Researcher: The target is a YlbF family regulator from Erysipelotrichia.
Target sequence: MDKSVYVLAMELKQFLKEDCRLQLLDKLEIAMNQNAEVMALAYQKDIAVMEYSTTLNHFPNDAEVTVKARQQLFQKKKALDEHPLVRQYLSAYSEVRDLYFTISKILFGDLSFKMKEHP
Starting nanobody, numbered straight along the chain: QVQLVESGGGVVQPGRSLRLSCAASGSISIIDEMGWYRQAPGKQRELVASIGVLEGKKNYADSVKGRFTISRDNSKNTMYLQMNSLKPEDTAVYYCYAETFGGFGVSRPGDNDYWGQGTQVTVSS

The two are predicted to dock like this:
Amino acid sequence: MDKSVYVLAMELKQFLKEDCRLQLLDKLEIAMNQNAEVMALAYQKDIAVMEYSTTLNHFPNDAEVTVKARQQLFQKKKALDEHPLVRQYLSAYSEVRDLYFTISKILFGDLSFKMKEHP
Amino acid sequence: QVQLVESGGGVVQPGRSLRLSCAASGSISIIDEMGWYRQAPGKQRELVASIGVLEGKKNYADSVKGRFTISRDNSKNTMYLQMNSLKPEDTAVYYCYAETFGGFGVSRPGDNDYWGQGTQVTVSS
């Protein structure tokens, strides 16, 4: 008796909906998006990313302007990451990342033919 | 969009060395952290080493401290893992990993993560 690949995919989807790691991550994501302090820190970090990316397009990695932009981004990211709610989210994120890797390995790592999709 | 290509895996005797490489291409200016994970048969995947792009902070699993060294060459957008004093316990598929900066707000897992296909490292006599 062979289940279709679509039935198996739907069963996996249902399992993931009930996974406590994913449910915790969802709750923390909602909490962060409703927290004005976190959102302001995230905005400041995003601006610093754009400034750093622009600088890298015009200057070498070791140029003074590039080093200063990198230092600014580091400080903004540090401020965001150290917020208590963000720390909880990042911990939960790491566990879900490990889960997604495991699922991907199971689905694609043991296929008898390999997809030649890279150059 | 970030593409990751691993190289340098192989079969070696205990006590020997290997150097893994992970070349990044595409939107590399948005990479925040890079690293290596490994997965041995019958075991969960574990972090081996990581390096922050912004500050160069390196992290190592306890099992590889003193033997493995992670480094990065910004001019080639390439990360390396120098694996010295290899043991049979190091036998695994090694995966290159990159995490990018999120957009406005906080992104869900998988939105900012990129993975290579893995390279086999086998340590046996």
Every structure here, and every gain, loss or tie, is a computed estimate, not a measurement. The first step joins two mutations: E55F in CDR2 and V106E in CDR3. How does the pair fare?

Modeller: It ranks worse than the starting design, which stays as the incumbent. There, the binder's E55 packs against the target's F74, and the binder's V106 sits on the target's M32 and Y89. The model offers no trustworthy placement for either replacement, so the new contacts can't be read. One plausible reason is that V106E puts a charge where an oily side chain was touching M32. The two mutations arrive together, though, so neither can be blamed alone.

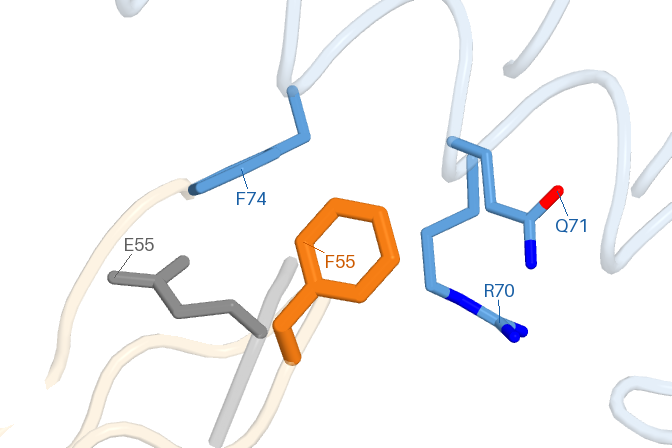
E55F, with the old side chain in gray and the new one in orange, laid onto the earlier design's pose beside the target's R70, Q71 and F74 in blue. Only one of the repeated predictions is pictured each time, with dashes for its possible hydrogen bonds; the description keeps to bonds found in a majority of the models.

Researcher: The next step also pairs CDR2 with CDR3: L54I and G105L. What does the model say?

Modeller: It calls this a tie, and the incumbent stays unchanged. The binder's L54 lies on the target's R70, L73 and F74. I54 keeps all three, adds Y52, and its backbone hydrogen-bonds to R70. At 105, glycine only grazes the target's A42 and D46, while leucine packs on N33 and M39. The binder's P109 also picks up the target's R97. On paper that is a richer interface, yet the ranking doesn't move, and the contacts don't say why.

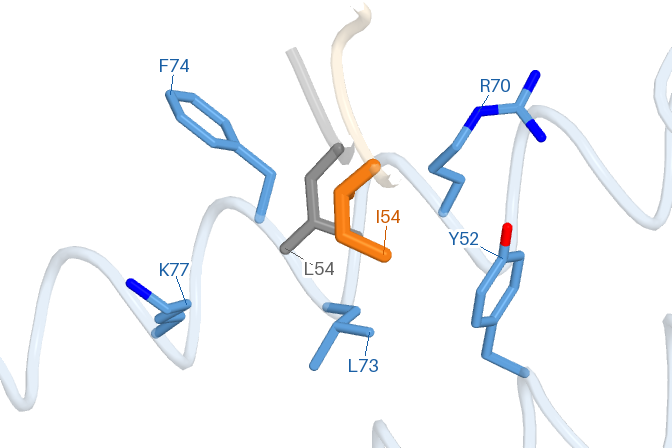
L54I beside the target's Y52, R70, L73, F74 and K77.

Researcher: Now a single mutation in CDR3, R108K, which swaps one positive side chain for another. Where does it land?

Modeller: Below the incumbent, so R108 is kept. In the incumbent this arginine has only light contact with the target's E29, Y89 and Y93. With lysine, the model no longer settles on a dependable bound arrangement. Since the positive charge is the same, charge alone can't account for the drop, and such slight contacts don't explain it either.

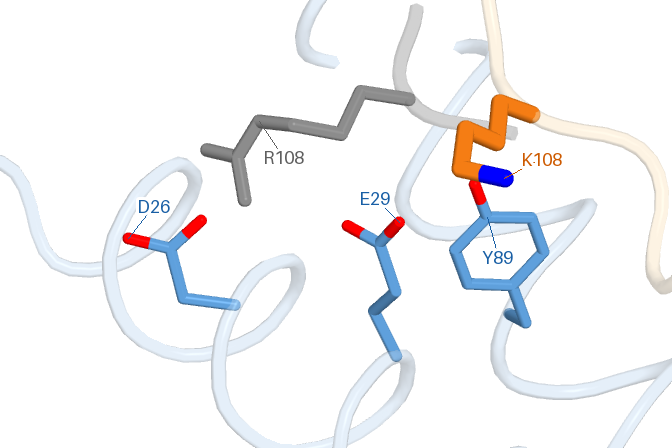
R108K near the target's D26, E29 and Y89.

Researcher: Two more CDR3 positions change together: F104N and P109F. Better or worse?

Modeller: Worse, by the model, and neither mutation is carried forward. The binder's F104 packs on the target's D46, while P109 touches L25, Y93, V96 and Y100. Neither new side chain gets a reliable placement. Asparagine is smaller and more polar than phenylalanine, and phenylalanine is much bulkier than proline, so either swap could disturb the fit. The pair can't show which one matters.

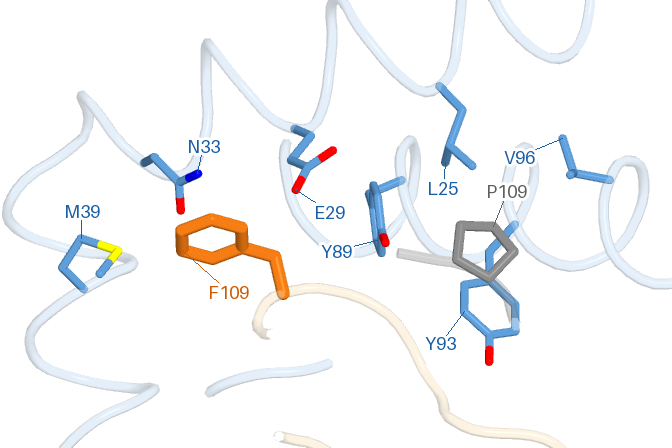
P109F, laid onto the earlier design's pose, among the target's L25, E29, N33, M39, Y89, Y93 and V96.

Researcher: In CDR1, I30V trims a side chain that has no steady target contact. What happens?

Modeller: The design scores above the incumbent and replaces it, so V30 is carried forward. Valine has no steady contact at this point either. What changes is the pose, and three binder residues gain partners on the target: Q44 packs on K105, while the backbones of N74 and R108 hydrogen-bond to N61 and Y93. The benefit may come through that shift, but the contacts at position 30 itself don't explain it.

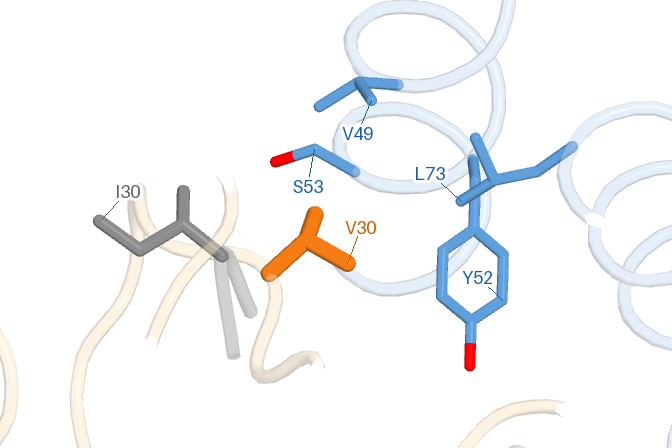
I30V near the target's V49, Y52, S53 and L73.

Researcher: With V30 in place, the next step combines D32Q in CDR1 with F104M in CDR3. How does it compare?

Modeller: It is less likely to bind than the incumbent, by the model, and both mutations are dropped. The incumbent's D32 forms a salt bridge with the target's K77. Its F104 now sits among the target's M32, V38, A42, L80 and V86. The variant has no pose worth reading in detail. Glutamine carries no charge, so it can't keep that salt bridge, which is a likely part of the loss. The F104M share remains unknown.

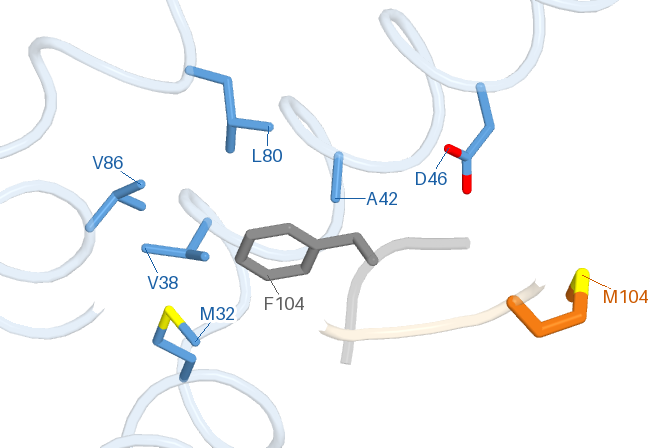
F104M, laid onto the earlier design's pose, among the target's M32, V38, A42, D46, L80 and V86.

Researcher: Next to that phenylalanine, G103L gives CDR3 a side chain where it had none. Does the ranking change?

Modeller: Yes, it ranks better, and L103 joins V30 in the new incumbent. The glycine just brushes the target's D46, whereas the leucine packs on it, probably because it has a side chain to offer. As the pose shifts, the backbone of the binder's F104 hydrogen-bonds to D46 as well, and the binder's D113 packs on the target's R97. Two contacts go: Q44 with K105, and F104 with L80.

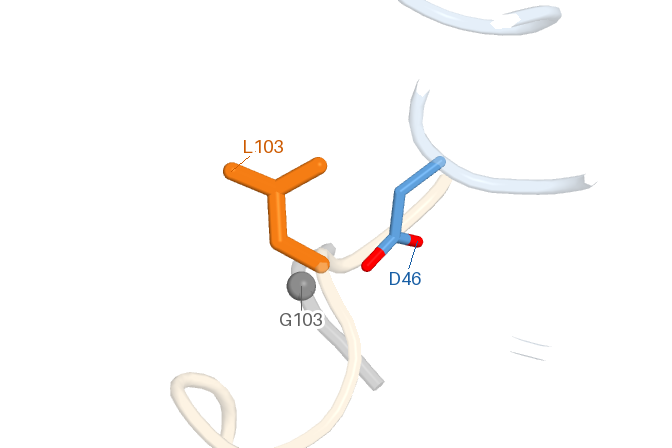
G103L beside the target's D46.

Researcher: Further along CDR3, P109G and D113W come as a pair. What is the verdict?

Modeller: The pair scores below the incumbent, so P109 and D113 remain. P109 has been touching the target's L25, Y93, V96, R97 and Y100, and G109 has no steady contact at all. Losing the side chain is a reasonable explanation for that gap. W113 still packs on R97, as D113 did, and the binder's R108 gains Y93. Elsewhere V30 loses Y52 and S53, and L103 loses D46. The separate effect of D113W can't be told.

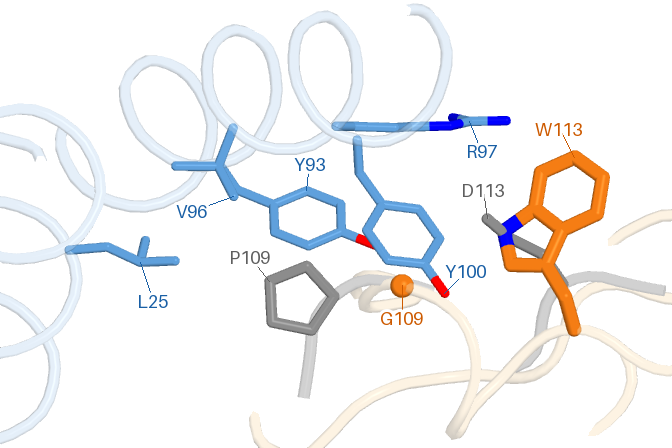
P109G and D113W near the target's L25, Y93, V96, R97 and Y100.

Researcher: Positions 55 and 104 both change again, this time to E55V and F104T. What does the model predict?

Modeller: A large drop: the pair ranks far worse, and the incumbent holds. Before the change, the binder's E55 packs on the target's F74. F104 packs on M32, M39 and A42, with its backbone hydrogen-bonded to D46. Afterwards there is no convincing bound pose. Threonine is smaller and more polar than phenylalanine, so it should fill an oily site less well, but E55V is present too and the blame can't be divided.

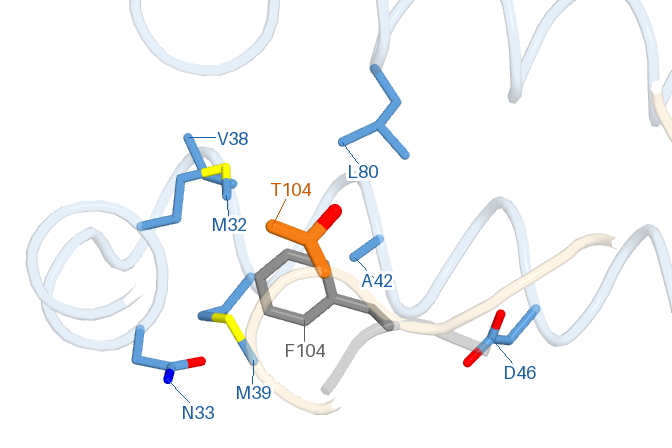
F104T among the target's M32, N33, V38, M39, A42, D46 and L80.

Researcher: The following step changes two acids: D32E in CDR1 and D113L in CDR3. Where does that leave the design?

Modeller: Ahead. It ranks better, so E32 and L113 join V30 and L103 in the incumbent. D32 has only a slight contact with the target's K77 in the previous pose, while E32 packs on it and forms a salt bridge. The longer side chain, with the same charge, may help it reach. L113 packs on R97 and Y100, where D113 had R97 alone.

The pose also moves. The binder's E33 gains a salt bridge with R97, its R45 a hydrogen bond to T102, and its Y95 packs on the target's F101. In exchange, R108 loses its backbone bond to Y93, and P109 leaves V96 and R97. The credit belongs to the pair.

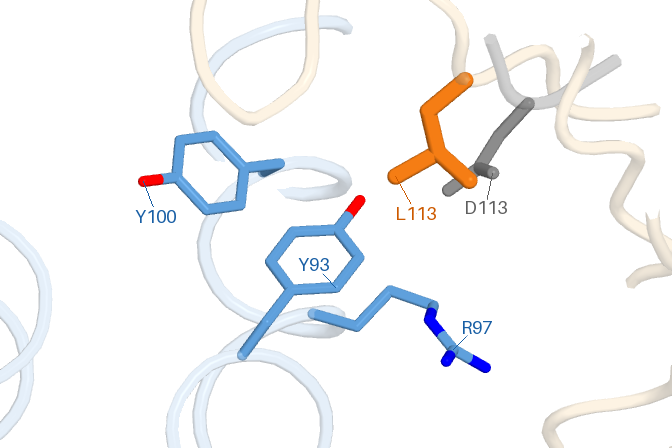
D113L beside the target's Y93, R97 and Y100.

Researcher: Now S29E in CDR1 goes with E99I in CDR3. How does this one rank?

Modeller: Worse than the incumbent, which doesn't change. The binder's E99 packs on and hydrogen-bonds to the target's Y93, and makes a salt bridge with R97. I99 has only faint contact with those two, and an uncharged side chain can't form the salt bridge. Meanwhile S29 gives up its light touch on S53 and L56, and E29 finds nothing steady. The binder's R45, Y97 and L113 also lose contacts, against one new backbone bond from N74 to N61. E99I looks the likelier culprit, but this step doesn't prove it.

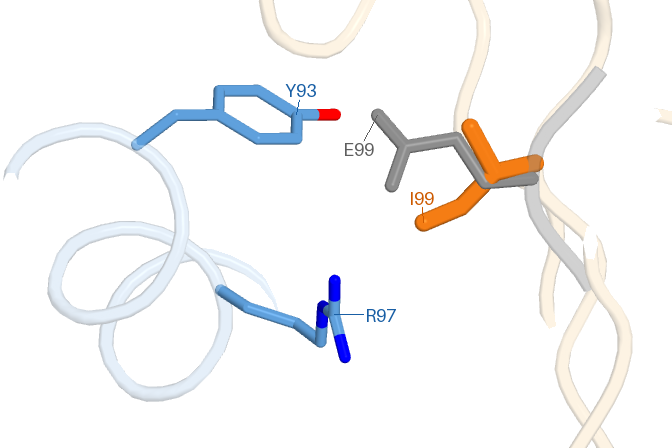
E99I beside the target's Y93 and R97.

Researcher: The same glutamate changes alone in the next step, E99L. What does it show?

Modeller: It ranks far worse, and E99 stays. With no second mutation, the loss belongs to this position. The incumbent's salt bridge with the target's R97 and its hydrogen bond to Y93 have no counterpart in a reliable pose of the variant. Leucine has no charge to set against R97, which is the simplest reading of the result.

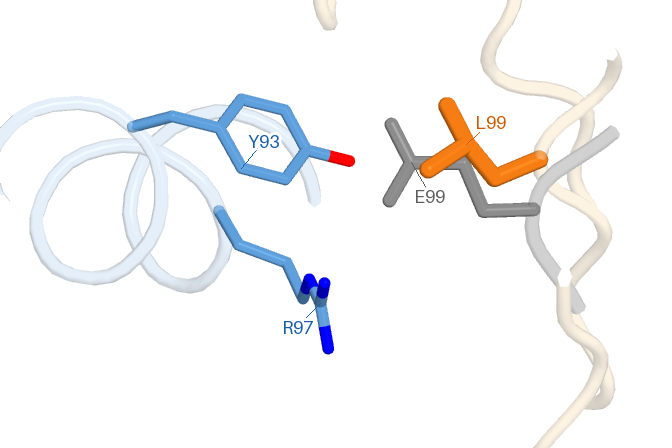
E99L beside the target's Y93 and R97.

Researcher: L113I exchanges two oily side chains of equal size. Does the model tell them apart?

Modeller: It does, and isoleucine scores below the incumbent, so L113 remains. L113 packs on the target's R97 and Y100, while I113 packs on the target's F101 instead. The binder's R45 loses its hydrogen bond to T102, and its Y97 no longer packs on R97. With size and oiliness matched, the different branching of the side chain may be what matters.

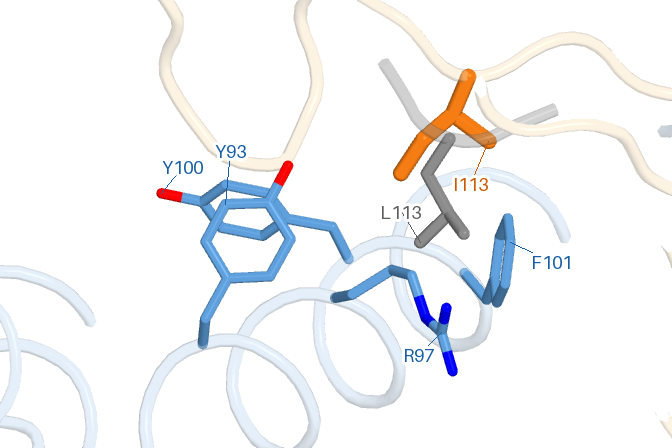
L113I near the target's Y93, R97, Y100 and F101.

Researcher: G110D adds a negative side chain in CDR3. With what result?

Modeller: The mutation makes binding less likely, by the model, and G110 is retained. The glycine lightly touches the target's Y93 and Y100. D110 turns up near K116, but the contact is slight, even though the charges are opposite. As the pose shifts, the binder's Y97 loses both its packing and its hydrogen bond on R97. That loss probably outweighs the weak new contact.

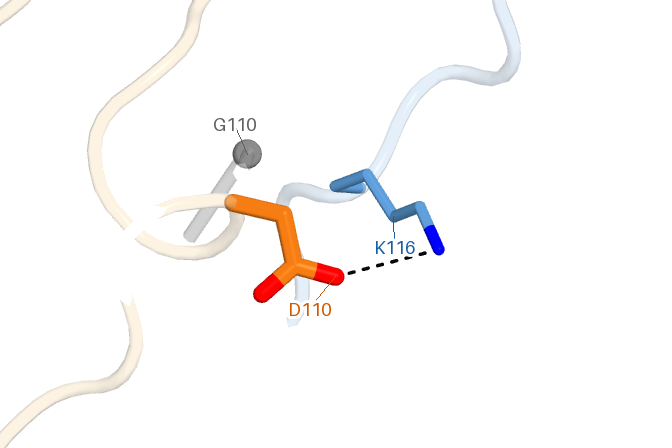
G110D near the target's K116, with the old binder laid onto the new pose.

Researcher: L54I returns in CDR2, now with G52L beside it. How does this pair do?

Modeller: It ranks better and becomes the incumbent, carrying L52 and I54 forward. L52 has no steady target contact, just like G52. I54 packs on the target's Y52, L73 and F74, trading R70 for Y52. The binder's E55 gains packing and a salt bridge with K77, as opposite charges allow, though it also sits close to D81, which has the same charge. L54I made no difference when paired with G105L on the starting design, so the gain here can't be assigned to it alone.

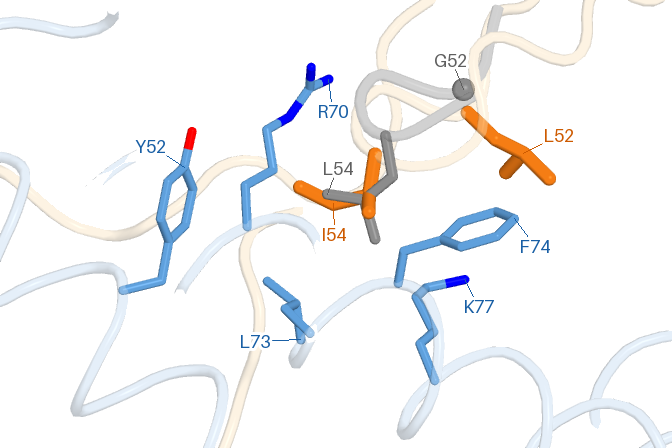
L54I and G52L near the target's Y52, R70, L73, F74 and K77.

Researcher: Position 30 comes up again with V30T. What does the model make of threonine there?

Modeller: It places the design far below the incumbent, so V30 stays. By now V30 packs on the target's V49, Y52 and S53, and T30 keeps only a slight contact with S53. Threonine is close to valine in size but more polar, which may suit this patch less. E32 and E55 also stop packing on K77, and E55 loses its salt bridge. New contacts from S29 to L56, I54 to R70 and L113 to Y100 don't make up for it.

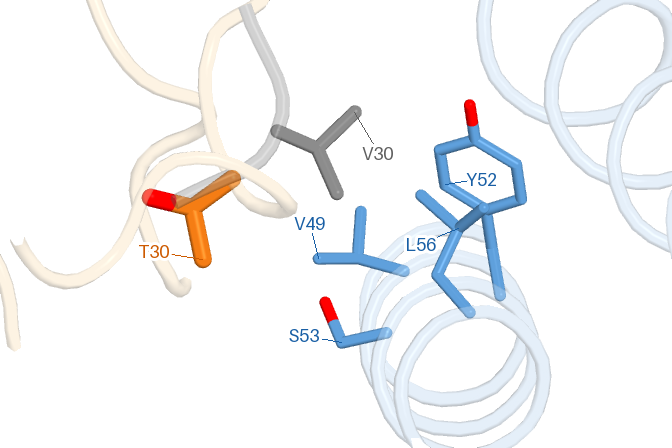
V30T near the target's V49, Y52, S53 and L56.

Researcher: One more CDR3 glycine changes: G102N. What follows?

Modeller: The variant ranks worse, and G102 is kept. Its backbone hydrogen bond to the target's K45 survives with asparagine in place, so the listed contacts don't explain the decline. All that can be said is that the added polar side chain brings no visible new contact.

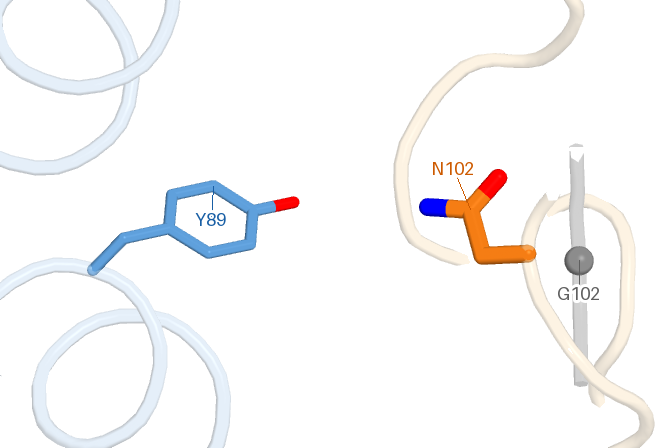
G102N, with the target's Y89 nearby.

Researcher: Which design finishes on top, then?

Modeller: The one from the G52L and L54I step. It carries I30V, D32E, G52L, L54I, G103L and D113L, and ranks far better than the starting nanobody, by the model, with a confident predicted interface.
Final design: QVQLVESGGGVVQPGRSLRLSCAASGSISVIEEMGWYRQAPGKQRELVASILVIEGKKNYADSVKGRFTISRDNSKNTMYLQMNSLKPEDTAVYYCYAETFGLFGVSRPGDNLYWGQGTQVTVSS

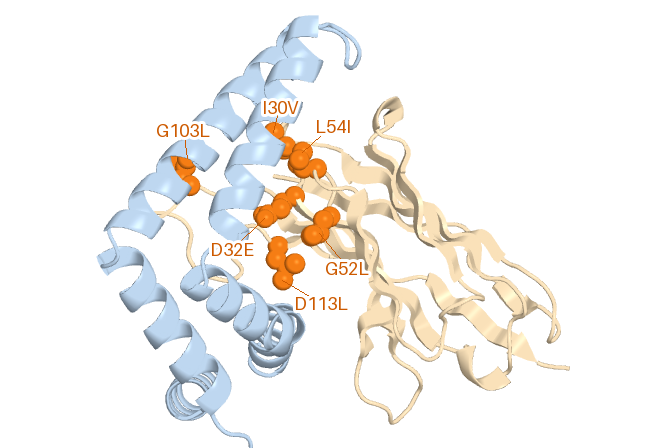
The whole final complex, with the target in pale blue, the binder in pale orange, and the side chains that differ from the start as orange spheres.

Researcher: What does this target want from a binder?

Modeller: The predictions favor acids facing the target's positive residues. E99 is the clearest case: it pairs with R97, and both oily replacements lose, one of them tested alone. E32 and E55 pair with K77, and E33 also pairs with R97. The support for E32 and E55 comes only from paired mutations, and E55 lies uncomfortably near D81.

They also favor oily side chains of particular shapes. V30 beats both isoleucine and threonine in single swaps, L103 beats glycine, and L113 beats isoleucine. I54 fits against Y52, L73 and F74, but its own value is unsettled. F104 fills the site around M32, V38, M39 and A42. Asparagine, methionine and threonine all rank worse there, though always with a partner mutation. P109 gets similar support, with the same caution.

What to avoid is removing the charge at 99, making position 30 more polar, or adding side chains at G102 and G110. R108 is also best left alone, even though its contacts don't show why.